Biochemist: A glutamate sits in a target loop, ringed by side chains from both antibody chains. The target is the longin domain of Dictyostelium discoideum vesicle-associated membrane protein 7A: ILYACVSYKGVCLVEHKIANGNFIDLARRLITKIPPTSKKIYTSENHNFHYISENDLAFLCLCHEKLGVQIPSEFLSDIRQQFIRSYGQSFSQNSPTATYDPFIRVL

The starting binder is an antibody Fv: VH: QVQLVQSGAEVKKPGSSVKVSCKASGGNLDDYSIHWVRQAPGQGLEWIGRILPINGKTNYNQKFKGRATITADKSTSTAYMELSSLRSEDTAVYYCARVDLENPGLLDYWGQGTLVTVSS VL: QIQLTQSPSSLSASVGDRVTITCSASSSIFFIYWYQQKPGKAPKAWIYYDDILESGVPSRFSGSGSGTDYTLTISSLQPEDFATYYCQQNEDNIYTFGGGTKVEIK

A model of the two together, with the target as the first chain:
């Protein structure tokens, strides 16, 4: 997993990266386009952007294509469960800066 | 600076094949993909396919599957596009272009084009 | 494969006019890319990721849209802007271009 983020209504709440590059800018643009409820993979060149969403709460990770589908899918499901456990439905696109930073350790 | 220099114009007969080369200079061929795009006289752009030289993976426009073959030779930094069973409708300028893997989806540098004329 | 339909196929406009070119995709795409081509020349990258201008592109150009409907706008047309503009998409590593929009002097 090269990058992961949690977003609400197109706004990034928390993110974590392991690698630098233009992928972060691209990921941020992708989160503005994720439907309210979805599960999909965006493939570009040799990278996959995996995402799931429900009720405008979205979880995205960036992986090299060689990692396949299984590990990223399980990762997204796990971080979704943990995020909902930690914050329930008490989250906002306008939350104070760093509100969700404790979740970085999960990402 | 990346430069893409293509082979010269060709005149071909129907039923034959053509192989156009695209030599890249400046940069590492492993850092980008090479795409082929054609343009018939007075017409728009038509994507043929691409190759990712680092692993040899290709993708083709369905229209050209079975007729187009895209290859790359990393030792010479050259990509090739071969189109078989030529018809007069294949008369076009053939461009190579690159996509930097750091900016996926953007064809940022283009070769000068190679005119291929198919006539009897 | 995703089809891109550009509209109009051509237009005539005067210097100073506001020009809008549309590009419609047959299904939802994440990003649109735009190219400018002048006669006898290879296309030039112009706008990428919907709305980012390539280096050297004048600020009178803008891009917008999402889903299936995208636009390129020139706020005040200049003589050097007369060219053909193409949209492009890259879903699933399969690239397609729109049919092009030729912008001509009225």

Structural biologist: Every structure and binding effect we discuss is computed, not measured. Binder residues carry HC or LC for heavy or light chain, numbered sequentially along each; residues without a prefix are the target's.

Biochemist: The first step is LC Y49D, replacing a CDR-L2 tyrosine that rests against L26 and R29. Does it strengthen binding?

Structural biologist: No, predicted binding stays about the same, so the tyrosine remains. Aspartate keeps a backbone hydrogen bond with R29 but loses the packing, perhaps offset by new contacts elsewhere.

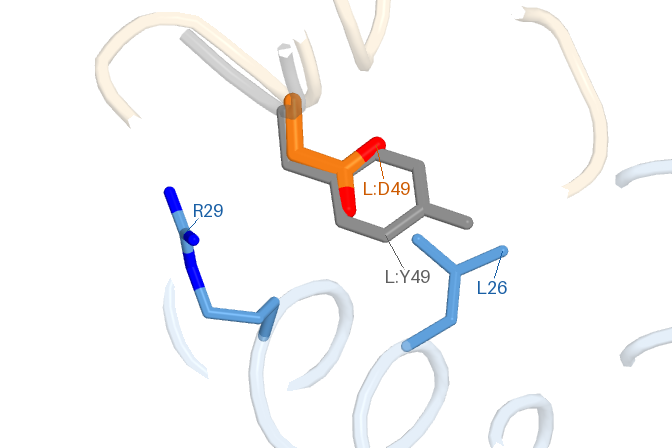
LC Y49D beside L26 and R29, with the old side chain gray, the new one orange and target residues blue. These views use one predicted model apiece and draw its polar contacts as dashes; the text goes by what most predictions agree on, which may be fewer bonds.

Biochemist: HC S33 in CDR-H1 hydrogen-bonds to that loop glutamate, E45. Does HC S33G reduce affinity?

Structural biologist: No, it leaves predicted affinity about as it is, and serine stays. Glycine hardly reaches E45, but HC L52 now lies against the glutamate. The serine's hydrogen bond seems dispensable.

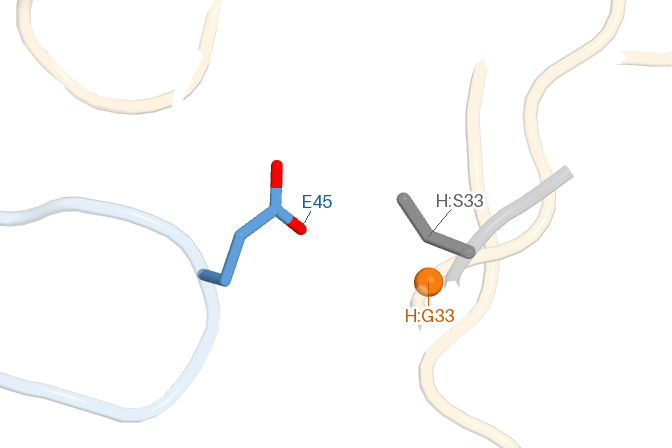
HC S33G with E45.

Biochemist: LC F30 in CDR-L1 contacts L30, K33, Y42 and Y51. How would you classify LC F30D?

Structural biologist: Strongly affinity-enhancing in the prediction, and it becomes the working design. Aspartate forms a salt bridge with K40 and a hydrogen bond to Y51, while retaining contact with L30 and Y42 and a backbone hydrogen bond with K33. Nearby, LC Y33 gains a hydrogen bond to Y42. A spot bordered by lysines and tyrosine hydroxyls probably suits a carboxylate better than a phenyl ring.

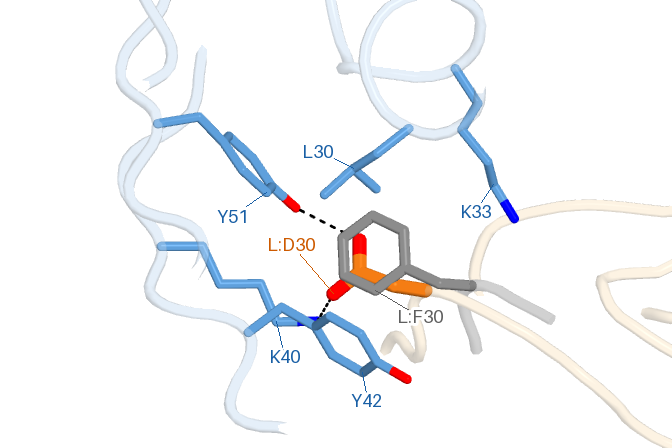
LC F30D among L30, K33, K40, Y42 and Y51.

Biochemist: HC N55 in CDR-H2 only grazes E65. Does HC N55Y strengthen the working design's binding?

Structural biologist: No, modelled binding gets weaker, so asparagine stays. Tyrosine hydrogen-bonds to H64 and leans on H64 and K66, while HC L52 leaves N46 and the CDR-H3 contacts rearrange. Those shifts may cost more than the ring gains.

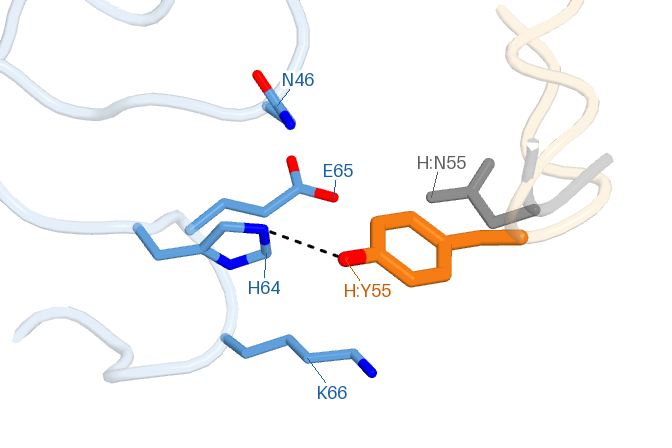
HC N55Y with N46, H64, E65 and K66.

Biochemist: LC F31 nestles against L26, R29, L30 and Y42. Does LC F31D reduce affinity?

Structural biologist: Yes, predicted affinity falls sharply, and the mutation is dropped. The variant has no reliable placement on the target, so its contacts are uncertain. Losing the ring and putting a charge against two leucines is probably costly.

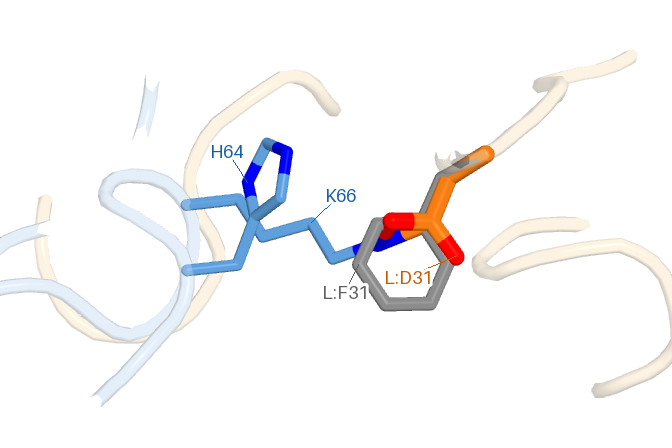
LC F31D with H64 and K66, the old binder superimposed on the new pose.

Biochemist: HC N103 in CDR-H3 by now only brushes N22. Is HC N103T enhancing, reducing or neutral?

Structural biologist: Slightly affinity-enhancing, as computed, and it joins the working design. Threonine makes no consistent target contact. LC Y49 regains a backbone hydrogen bond with R29, and HC V99 draws away from E45, but the contacts don't explain the gain.

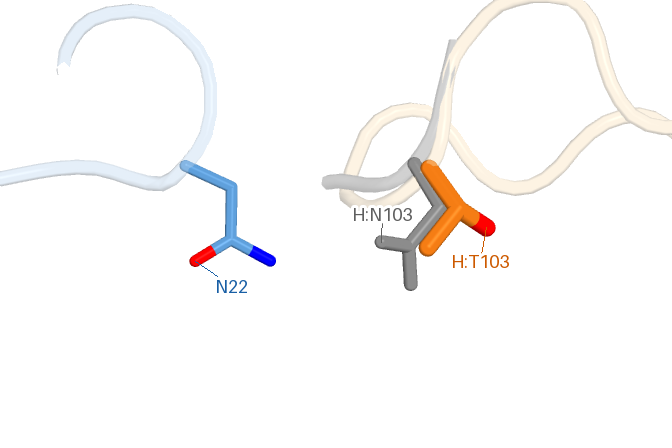
HC N103T with N22.

Biochemist: LC N90 in CDR-L3 hydrogen-bonds to Y42 and S44 and lies against Y42. Does LC N90D tighten binding?

Structural biologist: No, expected binding is about the same, and asparagine is retained. Aspartate makes the same contacts and finds no salt bridge, so its charge apparently adds little.

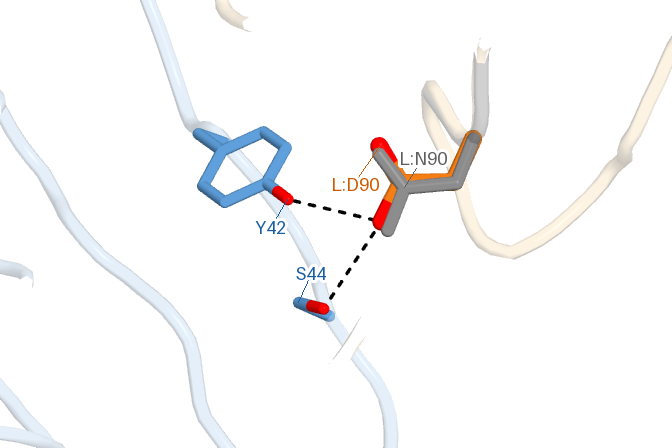
LC N90D with Y42 and S44.

Biochemist: HC V99 in CDR-H3 now scarcely meets E45. Does HC V99A lower affinity?

Structural biologist: No, computed affinity holds, and valine stays. Alanine is just as marginal, and HC L101 picks up F23. This side chain seems to contribute little directly.

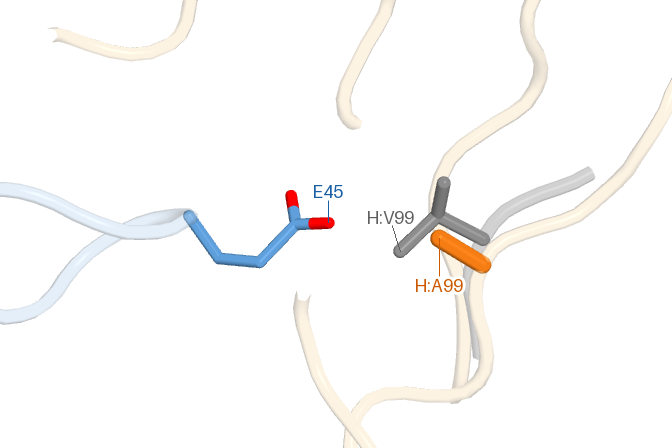
HC V99A with E45.

Biochemist: The next step is HC G105L, at a CDR-H3 glycine that just skims S44. How does it classify?

Structural biologist: Slightly affinity-enhancing by prediction, and it is carried forward. Leucine settles against F23, as does HC L101, and HC T103 gains a backbone hydrogen bond with N22. Covering that aromatic ring plausibly helps, though HC P104 gives up F23 and LC Y33 loses its bond to Y42.

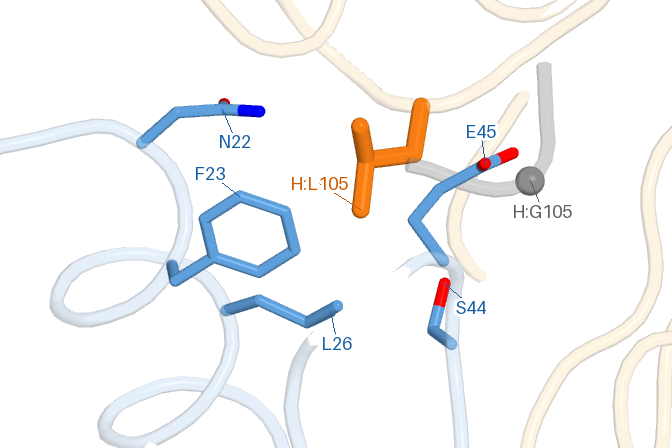
HC G105L with N22, F23, L26, S44 and E45, the old binder superimposed on the new pose.

Biochemist: Back to HC S33 and its hydrogen bond with E45. Does HC S33Y strengthen binding?

Structural biologist: No, predicted binding gets far weaker, so serine stays. No trustworthy arrangement of the complex emerges. Since glycine is tolerated here, the likely trouble is tyrosine's bulk rather than the missing serine hydroxyl.

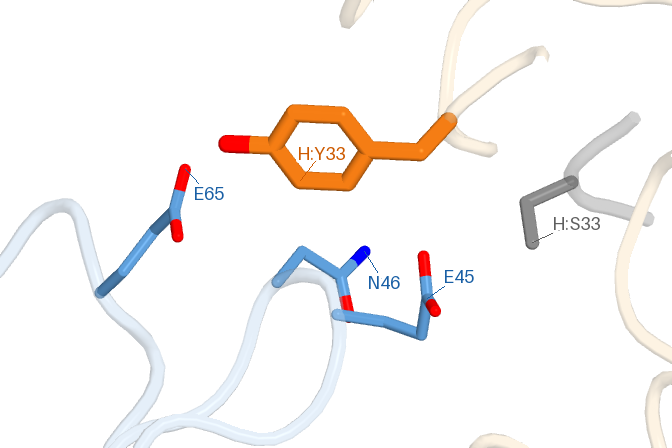
HC S33Y with E45, N46 and E65.

Biochemist: HC H35 in CDR-H1 has only faint contact with E45. Does HC H35R reduce affinity?

Structural biologist: Yes, it greatly reduces modelled affinity, and histidine is kept. Arginine does form a salt bridge with E45, but HC L101 loses N22 and F23, and HC L52 loses N46. HC R50 already pairs with E45, so a second large cation may crowd the site.

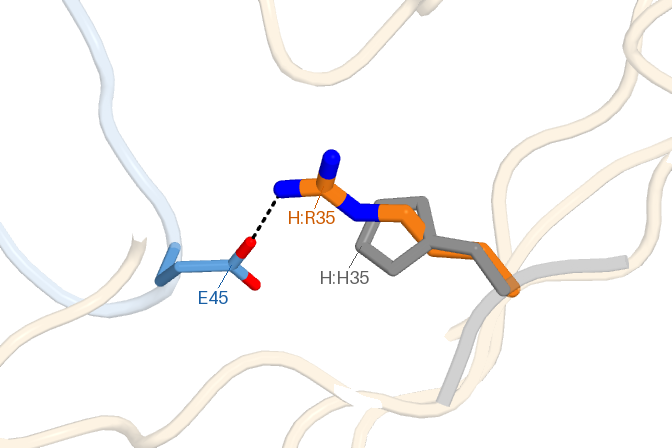
HC H35R with E45.

Biochemist: HC L105 rests on F23. Which class does HC L105M fall into?

Structural biologist: Affinity-reducing in the prediction, so leucine remains. Methionine reaches F23, S44 and E45, yet HC L101 again loses N22 and F23. The branched, less flexible leucine may support this loop better, despite touching fewer residues.

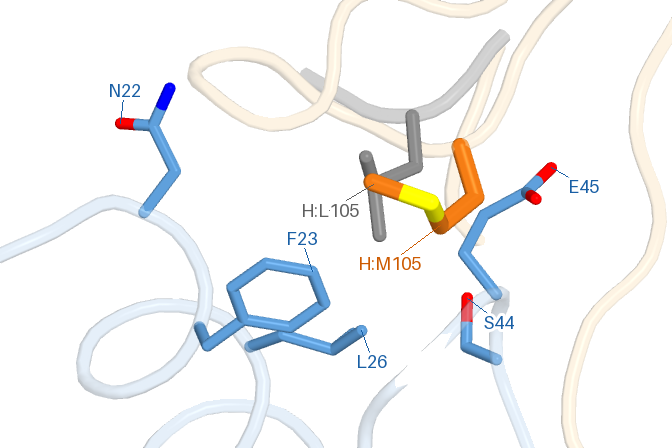
HC L105M with N22, F23, L26, S44 and E45.

Biochemist: LC D50 in CDR-L2 forms a salt bridge with K33. Does LC D50W improve binding?

Structural biologist: No, computed binding stays about level, and aspartate is kept. Tryptophan lies along R29 and K33, while LC D30 loses its backbone hydrogen bond with K33. The added packing may roughly repay the lost polar contacts.

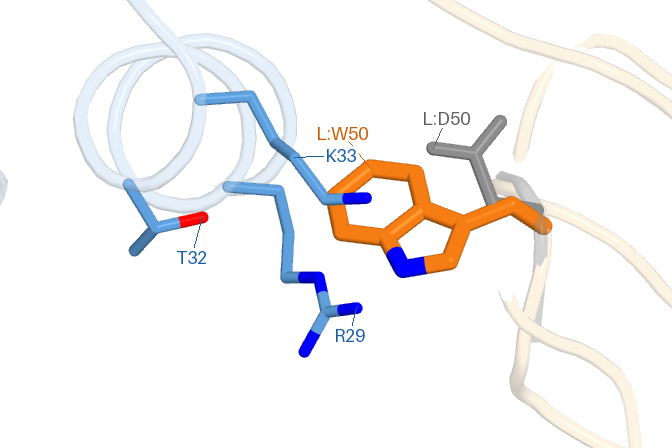
LC D50W with R29, T32 and K33.

Biochemist: LC F31 still contacts L26, R29, L30 and Y42. Does LC F31I lower affinity?

Structural biologist: Yes, predicted affinity dips slightly, so phenylalanine stays. Isoleucine holds L26, L30 and Y42 but misses R29. Set beside the aspartate result, this suggests that hydrophobic character matters most and the ring's reach adds a little.

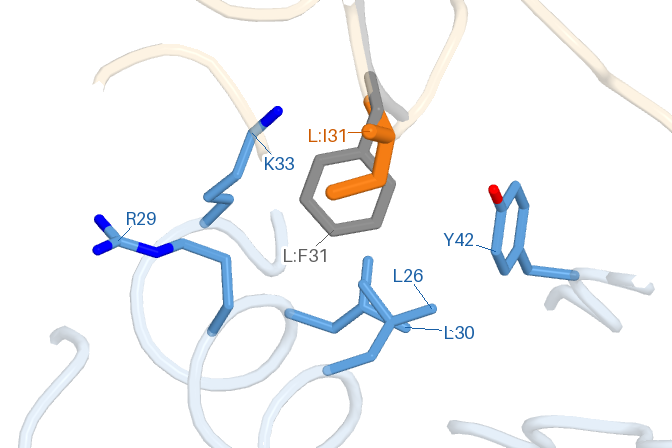
LC F31I with L26, R29, L30, K33 and Y42.

Biochemist: HC L101 touches F23 and E45 and has a backbone hydrogen bond with N22. How would you class HC L101M?

Structural biologist: Neutral, as modelled, and it is not adopted. Methionine reproduces all those contacts, so either hydrophobic side chain appears to serve.

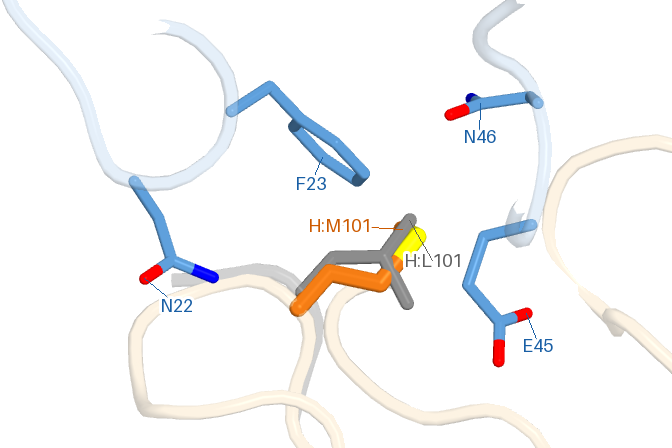
HC L101M with N22, F23, E45 and N46.

Biochemist: Its neighbor HC E102 hardly contacts N22. Does HC E102L strengthen binding?

Structural biologist: No, predicted binding is essentially unchanged, and glutamate stays. Leucine engages N22 no better, which probably explains why removing the charge matters so little.

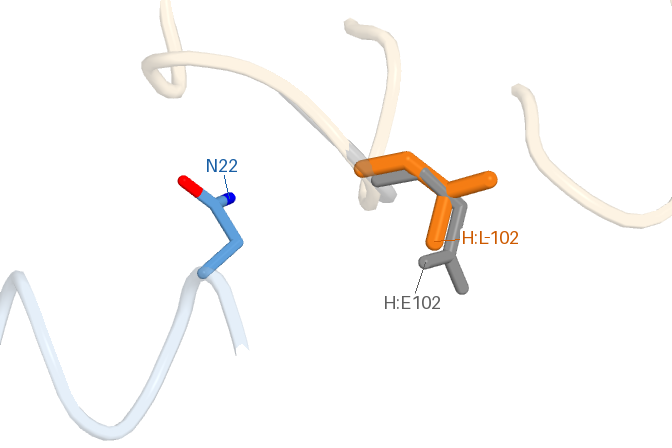
HC E102L with N22.

Biochemist: Which design comes out best overall?

Structural biologist: The one combining LC F30D with HC N103T/G105L. It is predicted to bind far better than the start, with LC F30D supplying the large gain and each HC mutation a slight one. Its sequence is: VH: QVQLVQSGAEVKKPGSSVKVSCKASGGNLDDYSIHWVRQAPGQGLEWIGRILPINGKTNYNQKFKGRATITADKSTSTAYMELSSLRSEDTAVYYCARVDLETPLLLDYWGQGTLVTVSS VL: QIQLTQSPSSLSASVGDRVTITCSASSSIDFIYWYQQKPGKAPKAWIYYDDILESGVPSRFSGSGSGTDYTLTISSLQPEDFATYYCQQNEDNIYTFGGGTKVEIK

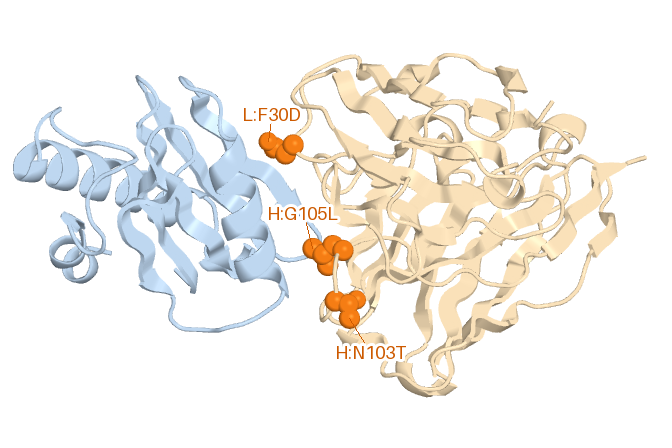
The whole final complex, with the target pale blue, the binder pale orange and the side chains of LC F30D and HC N103T/G105L as orange spheres.

Biochemist: So what does this target want from a binder?

Structural biologist: The predictions favor opposite chemistries side by side in CDR-L1: aspartate at LC 30 for K40 and Y51, and a hydrophobic residue at LC 31, preferably phenylalanine, for L26, R29, L30 and Y42. Over F23 they favor leucine at HC 105 and leucine or methionine at HC 101. Threonine has a small, unexplained edge at HC 103. Around E45, they favor keeping HC 33 small, with HC R50 supplying the salt bridge, although that arginine is never varied.

The substitutions tried at LC 49, LC 50, LC 90, HC 99 and HC 102 make little predicted difference. The predictions argue against a negative charge at LC 31, tyrosine at HC 33 or HC 55, arginine at HC 35 and methionine at HC 105. Several of those add target contacts while neighbors lose theirs, so judge a new contact together with what it displaces.